A tyrosine on a strand of the IS200-like transposase from Eubacteriales stood out in the site chosen for a 64-residue minibinder. Its broad ring offered a surface for packing, and its hydroxyl group a partner for hydrogen bonding.

Target sequence: MKIRRERHRVWSLSYHAVFVVKYRKPCITDEIADFLLDEMRHLLEGWGGELIEGKADRDHLHLLFSLPPDKELARYIGLMKQVSARQVRKKYKEQLKEYLWGDSFWTDGYYLGSTGGANLEVIEEYIKKQGQPKRKYVRKSELS

Starting binder: MTPLMRERVRHFQRFFMKNGNSRDSARRIAEDLVRSADRNGTEVNKPLFVGDDGSIDVAEFRPQ

Folding the sequences together gives this model.
């Protein structure tokens, strides 16, 4: 069983993530921040994870969160971005209509950090494994 | 904020600017990250930028 790398958190890994608003628009109000954080908490809990801490301010969202090790990190971060972008644009359509097109809210990509230095190589390998193309599958670069 | 934390903020600010954030925005993002890590007793020594195409850019910080 290779999931026992951390003796007291064998089924959860923690991460820092930062999402930046498309075009760096400072459109996140306190109300939108609360909505985004509630959405992220709800998603993570549904996947067996936890939002440990979060802050959204002006043009970015920072998350400290956990996911079980059987959840592919890059896939679920992608879902976090996709779902939250859709929900925030749906709820705040009038506030956001001048800034954003379609279902886009976040800029491409995201920032990611581990919660421990010893896990950095594991995180890089984890992302590379998830991002490597399978023959005849949709590549991750085609999802944005 | 300790001198080490300030050095981490400067390093991560540079990284966020490299990836398209303004000087002021990158500073706020870096400060949020560093303060959250300190508050929660976590480390952020090797932040990654993960592009939507699966590309990875790395900013390793080592205080020596």

This residue, target Tyr111, met binder Phe15, Phe16 and Phe49. The binder's second helix crossed the target's sheet, while its first strand paired with the backbone of target Tyr110 and Leu112. All structures and binding effects described here were computed, not measured. Each mutant was made from, and compared with, the best design up to that point, called the parent sequence.

## Mutant 1

Asp32Asn + Leu48Ala + Val50Ile was predicted to bind more tightly than the starting design. On the second helix, Asn32 gave up a salt bridge to target Lys55 but kept the hydrogen bond to target His60 and added one to target Asp57. On the first strand, Ala48 and Ile50 preserved the backbone pairing despite losing some side-chain packing. A neutral amide may suit the neighboring acid, although its contribution was not isolated. All three mutations were carried forward.

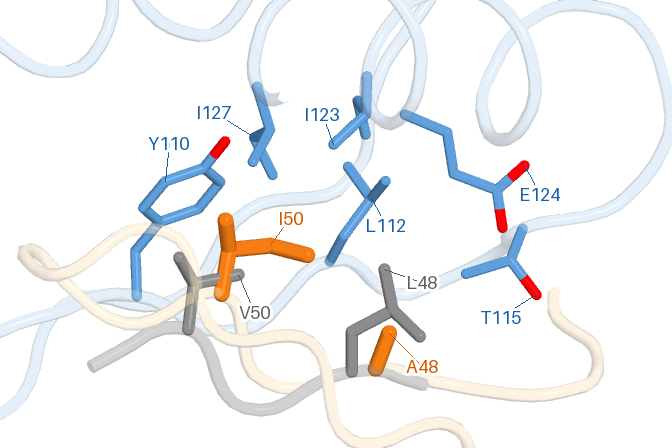
Leu48Ala and Val50Ile near target Tyr110, Leu112, Glu124 and Ile127, with old side chains in gray, new ones in orange and target residues in blue. Throughout, dashed lines are the polar contacts of just the one model drawn; the text follows the consensus of the predictions, so the two can differ.

## Mutant 2

Built from the new parent sequence, Asn32Arg + Asp53Thr was a far weaker binder by prediction. No reliable complex emerged. Arginine may have been too long and too positive for the space Asn32 occupied beside target Lys55. Loop residue Asp53 had lacked a stable target partner, but its replacement could also have mattered.

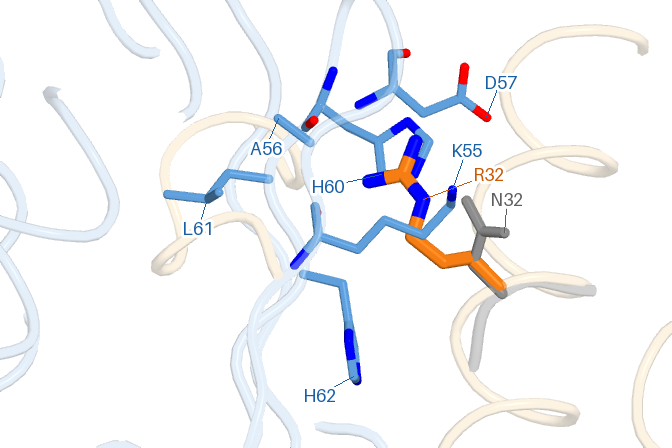
Asn32Arg laid onto the parent's pose, near target Lys55, Asp57 and His60.

## Mutant 3

Introduced alone, Ala48Asp severely impaired predicted binding. Ala48 had paired through its backbone with target Leu112, whereas the mutant could not be placed with confidence. A carboxylate was probably costly beside this largely hydrophobic surface, where it would have to shed water.

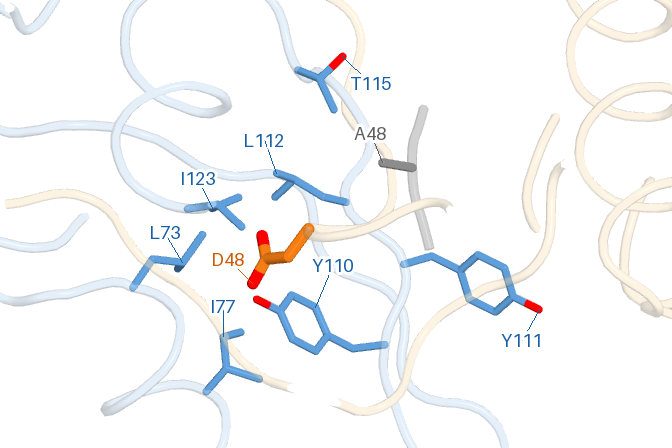
Ala48Asp superimposed on the parent's pose, near target Tyr110, Leu112 and Ile123.

## Mutant 4

Asn21Ala + Thr42Ala + Asn45Arg was expected to bind much more loosely than the parent sequence. All three positions lay in loops. Ala21 lost hydrogen bonds to target Arg24 and Tyr111, Ala42 exchanged one to target His16 for packing against Thr115, and Arg45 only grazed the target. The missing polar contacts offered a plausible explanation, without singling out one mutation.

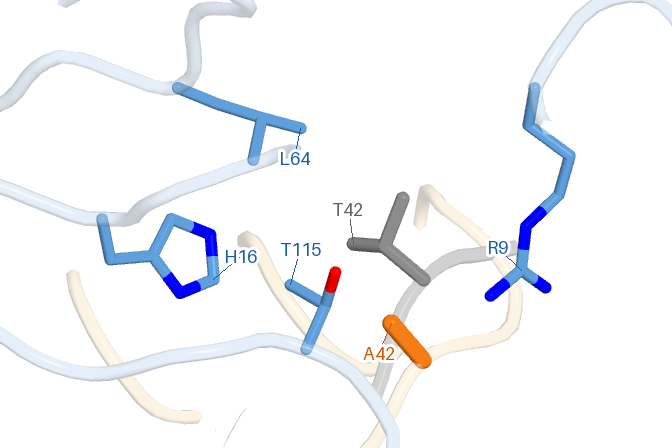
Thr42Ala beside target His16, Leu64 and Thr115.

## Mutant 5

For Ser36His + Ile50Val, the computed verdict was a greatly impaired binder. Ser36, on the second helix, had hydrogen-bonded to target Glu53, and Ile50 had rested on target Tyr110. The mutant had no dependable binding geometry. Since valine had paired normally in the starting design, crowding by histidine was the likelier, though unproven, cause.

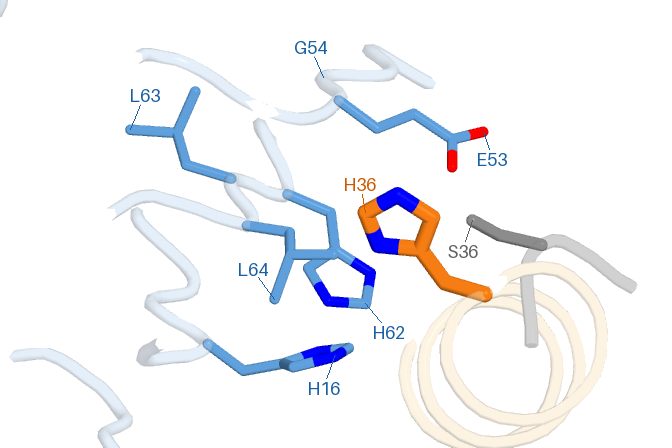
Ser36His among target His16, Glu53, His62 and Leu64.

## Mutant 6

Ser25Ile + Ile50Val + Gly54Ala was predicted to bind more loosely. On the second helix, Ile25 replaced a hydrogen bond to target Asp59 with packing against Arg24 and Asp59, charged partners that probably suited a hydrocarbon poorly. Val50 kept its strand pairing, and Ala54, on the second strand, made no lasting contact. The binder also shifted, separating its Ile56 from target Ile127.

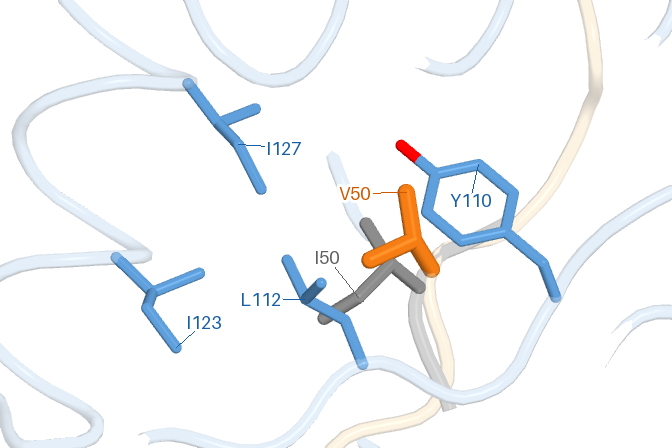
Ile50Val beside target Tyr110, Leu112 and Ile127.

## Mutant 7

The Phe15Tyr + Arg39Gln + Gly51Lys mutant was modelled as a weaker binder than its parent. Tyr15, on the first helix, still lay against target Tyr111, and strand residue Lys51 merely brushed target Asp108 and Gly109. The clearest loss was on the second helix, where neutral Gln39 could not reproduce the salt bridge to target Glu53. That may have outweighed new contacts made by binder Asn21 and Asp52.

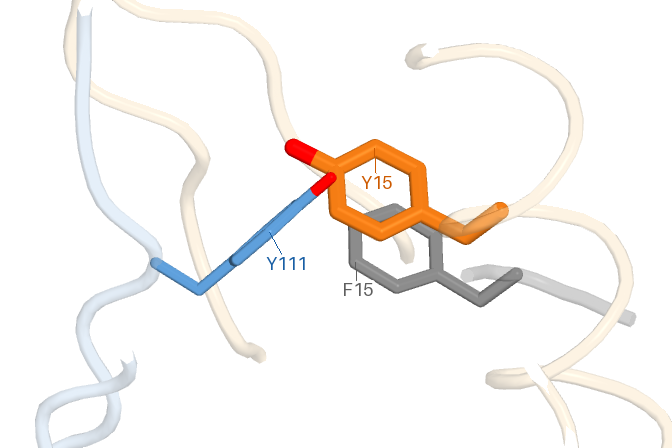
Phe15Tyr beside target Tyr111.

## Mutant 8

Placed in the parent sequence, Ala48Asn + Pro63Gln reduced predicted binding. Asn48 retained the backbone bond to target Leu112 without adding contacts, and position 63, in the binder's tail, had no steady partner before or after. Elsewhere, binder Asn21 lost its hydrogen bond to target Tyr111. Contacts at the mutated positions did not explain the decline.

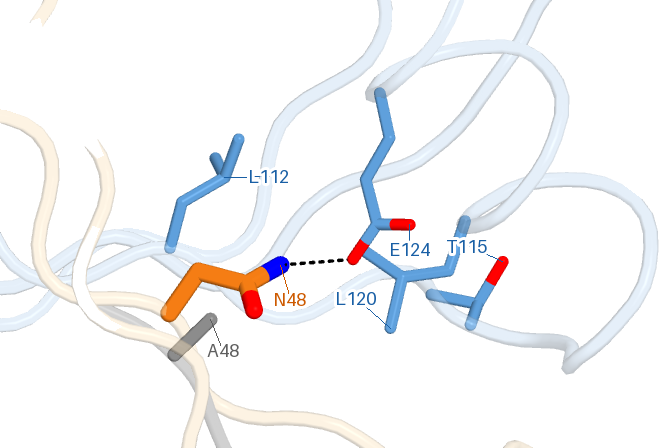
Ala48Asn near target Leu112, Leu120 and Glu124.

## Mutant 9

Asn32Asp + Ala48His was about level with the parent sequence in predicted binding. Asp32 regained the salt bridge to target Lys55 but brought negative charge close to target Asp57. His48 reached target Leu120 and hydrogen-bonded to Glu124, while binder Ile56 lost its packing on target Ile127. Gains and losses may have cancelled, and the parent was retained.

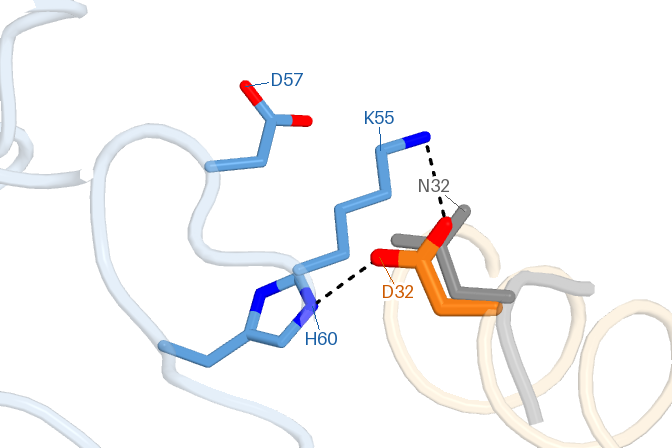
Asn32Asp among target Lys55, Asp57 and His60.

## Mutant 10

The calculations judged His11Phe an improved binder. Neither side chain at this first-helix position made a persistent target contact in this comparison, so the interface offered no direct explanation. Phenylalanine might have stabilized the binder's own fold. The mutation joined the parent sequence.

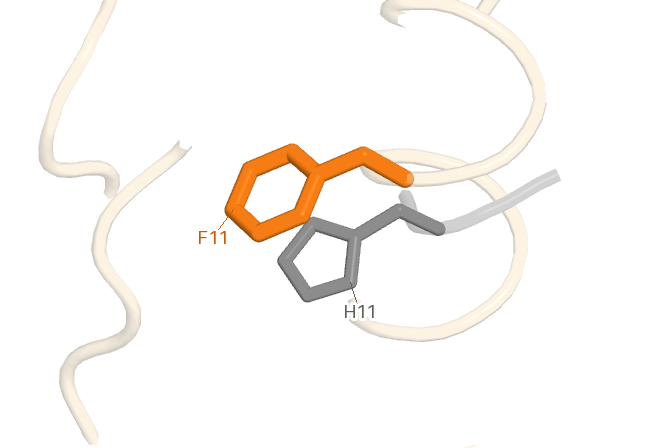
His11Phe, with no target residue close enough to be drawn.

## Mutant 11

Ile29Asn + Ala48Glu was predicted to bind far more loosely, and yielded no trustworthy complex. Ile29, on the second helix, had covered target Val18 and His60, a task ill suited to a polar amide. Glu48 returned negative charge to the position where aspartate had been damaging. Either mutation could have been responsible.

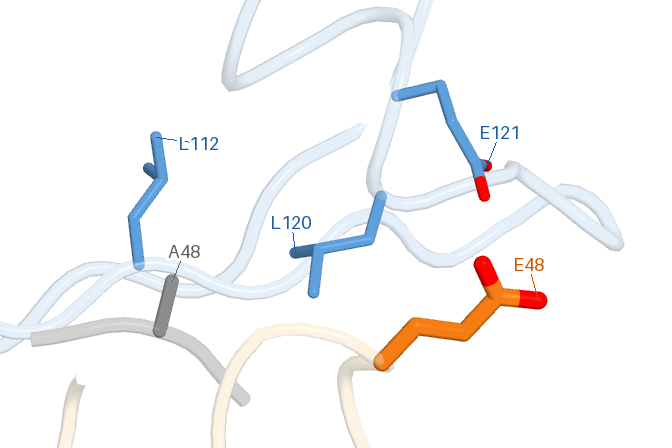
Ala48Glu laid onto the parent's pose, near target Leu112, Leu120 and Glu121.

## Mutant 12

Compared with its parent, Arg28Ala was the weaker binder in the calculations. From the second helix, Arg28 had formed salt bridges with target Asp57 and Asp59, whereas alanine scarcely reached the surface. This single mutation suggested that attraction to the acidic loop outweighed repulsion from target Arg58.

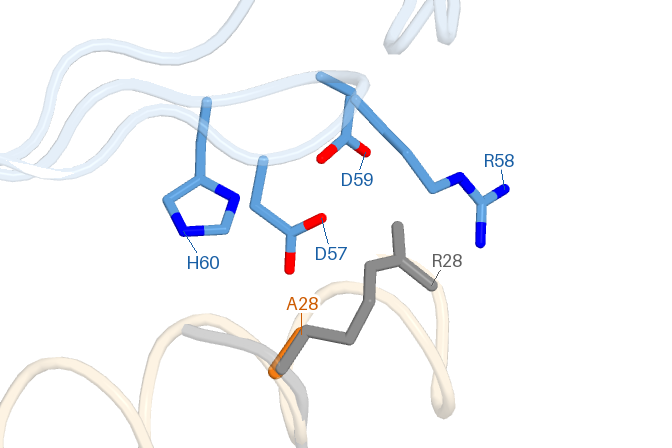
Arg28Ala opposite target Asp57, Arg58, Asp59 and His60.

## Mutant 13

Introducing Thr42Ala + Pro47Leu strengthened predicted binding. On the first strand, Pro47 had made only glancing contact with target Leu112, but leucine packed against both Tyr111 and Leu112. Ala42 lost the hydrogen bond to target His16 while staying against Thr115, and binder Asn19 gained a backbone hydrogen bond to target Arg24. Better hydrophobic coverage was a reasonable explanation, although Leu47 was not tested alone. Both mutations were kept.

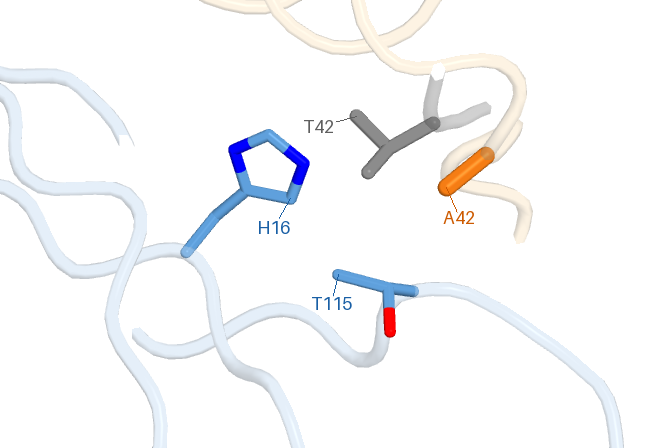
Thr42Ala beside target His16 and Thr115.

## Mutant 14

Ile29Leu + Ser36Tyr was expected to bind much less tightly than the parent sequence. Leu29 kept contact with target His60 but lost Val18. Tyr36 leaned on target Lys55 and His62 instead of hydrogen-bonding to Glu53. Binder Asn19, Asn32 and Val44 also lost contacts, suggesting that the second helix could not accept these new shapes without disturbing the wider interface.

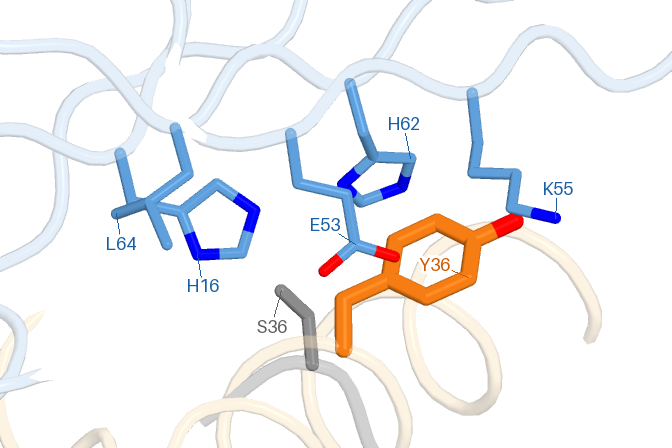
Ser36Tyr among target Glu53, Lys55 and His62.

## Mutant 15

Asn32Asp + Ala48Phe + Ile50Trp was computed to be a roughly equivalent binder. The strand pairing survived, and both rings reached a target helix: Phe48 met Leu120, Ile123 and Ile127, while Trp50 met Tyr126, Ile127 and Gln130. Asp32 again faced both target Lys55 and Asp57. There was evidently room for large side chains along the strand, but the combination brought no clear gain and was set aside.

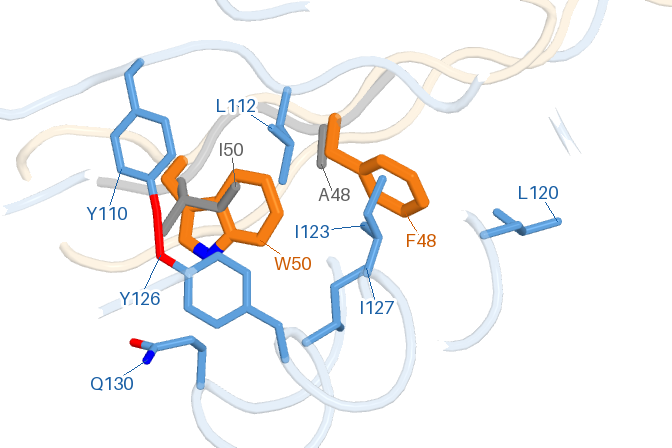
Ile50Trp and Ala48Phe near target Tyr110, Leu120, Ile123, Tyr126 and Ile127.

## Mutant 16

Gly20Thr + Asp52Glu was predicted to bind much like the parent sequence. Of these loop residues, Thr20 lost the backbone hydrogen bond to target Arg24, while the longer Glu52 traded a hydrogen bond to target Gly109 for a salt bridge with Lys81. The binder shifted and exchanged other contacts, apparently with little net effect. Neither mutation was retained.

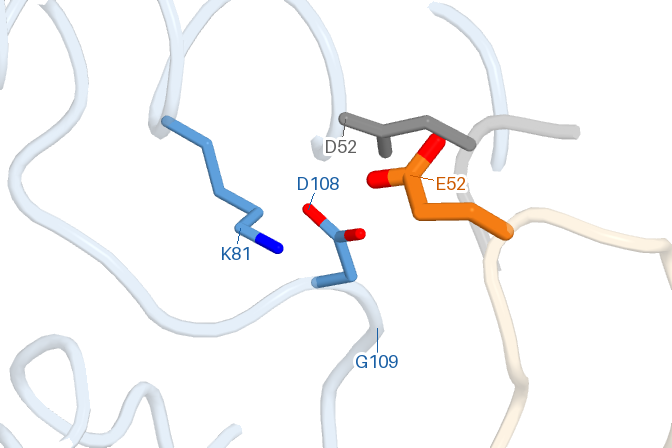
Asp52Glu near target Lys81, Asp108 and Gly109.

## Mutant 17

The Ala37Leu + Glu60Arg + Gln64Met mutant was a weaker predicted binder than its parent. These positions, in the second helix, second strand and tail respectively, had little or no target contact before or after. Nevertheless, the binder moved, losing backbone hydrogen bonds to target Arg24 and the salt bridge from its Arg28 to target Asp57, though gaining one to target Glu121. The effect was probably indirect.

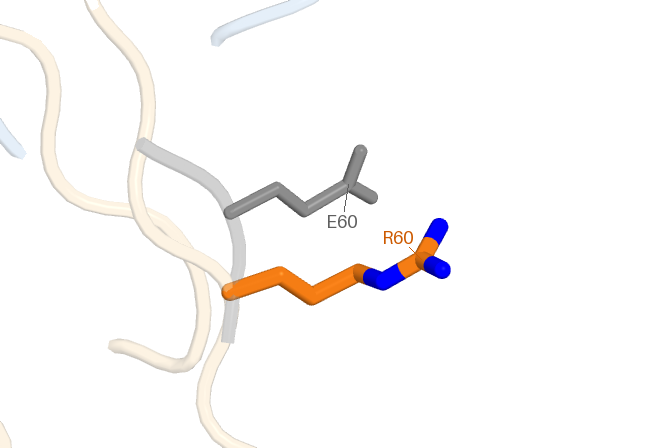
Glu60Arg, with no target residue near enough to be shown.

## Mutant 18

Adding Glu7Leu + Val58Phe left predicted binding essentially unchanged. Position 7, on the first helix, remained without a stable target partner. On the second strand, Phe58 exchanged target Ile127 for Leu120, Glu124, Tyr137 and Arg139. Binder Lys46 lost its salt bridge to target Glu124, perhaps offsetting the broader packing. The parent sequence stood.

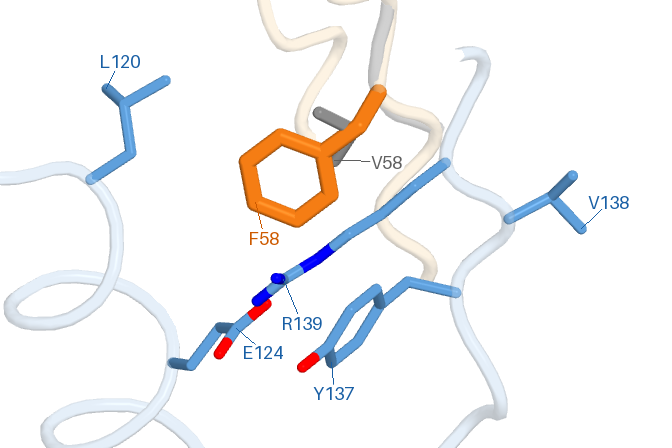
Val58Phe near target Leu120, Glu124, Tyr137 and Arg139, with the parent laid onto the mutant's pose.

## Mutant 19

Arg14Ile + Phe15Met + Asp57Gly was nearly indistinguishable from the parent sequence in predicted binding. On the first helix, Ile14 lost a hydrogen bond to the backbone of target Leu143, while Met15 maintained packing against target Tyr111. On the second strand, Gly57 gave up a salt bridge to target Lys136. These polar contacts may have contributed little, or new contacts from binder Ala42 may have compensated. The mutations were not adopted.

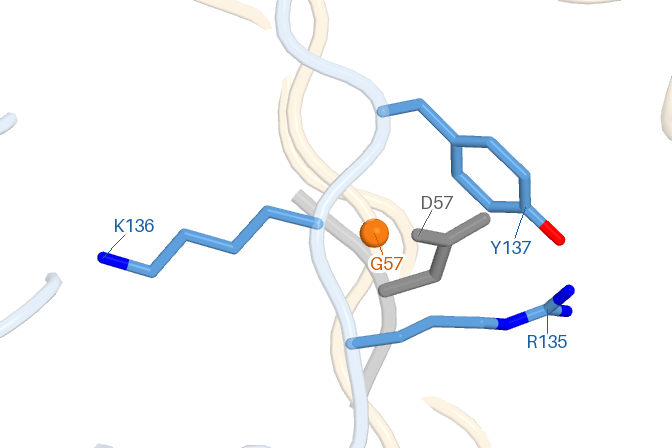
Binder mutation Asp57Gly near target Arg135, Lys136 and Tyr137.

## The resulting design

The best design was mutant 13, which carried His11Phe + Asp32Asn + Thr42Ala + Pro47Leu + Leu48Ala + Val50Ile and was predicted to bind far better than the starting sequence. Its interface was modelled with confidence, and in this model Phe11 did pack against target Val138 and Leu143, a possible clue to its earlier benefit.

Final binder: MTPLMRERVRFFQRFFMKNGNSRDSARRIAENLVRSADRNGAEVNKLAFIGDDGSIDVAEFRPQ

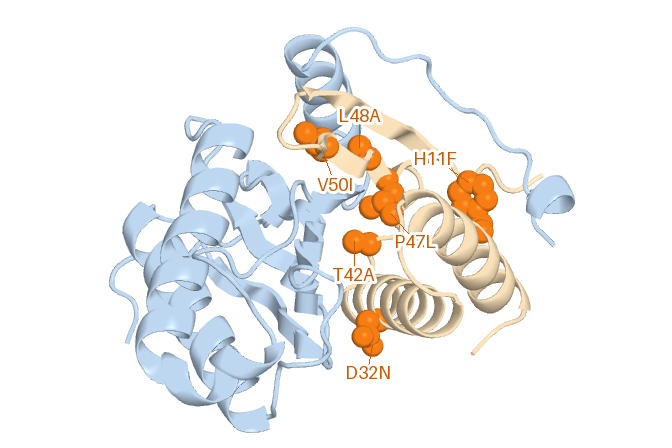
The final complex, with the target in pale blue, the binder in pale orange and side chains that differ from the start as orange spheres.

The predictions favored a binder strand paired through positions 48 and 50 with target Leu112 and Tyr110, and hydrophobic side chains at 15, 16, 47 and 49 around target Tyr111. Alanine sufficed at 48 and isoleucine at 50; larger rings fitted without a clear advantage in the combinations tried. Binder Asn19 and Asn21 supplied hydrogen bonds near target Arg24 and Tyr111.

Along the second helix, the favored arrangement placed Ile29 on target Val18 amid polar partners: Ser25 and Arg28 for the target's acidic loop, Asn32 for its Asp57 and His60, and Ser36, Arg39 and Asn40 for its Glu53. Single mutations argued against negative charge at 48 and against removing Arg28. Combined mutations argued, less directly, against bulky residues at 36, arginine at 32, replacing Ile29, and stripping the polar contacts from positions 21, 25 and 39.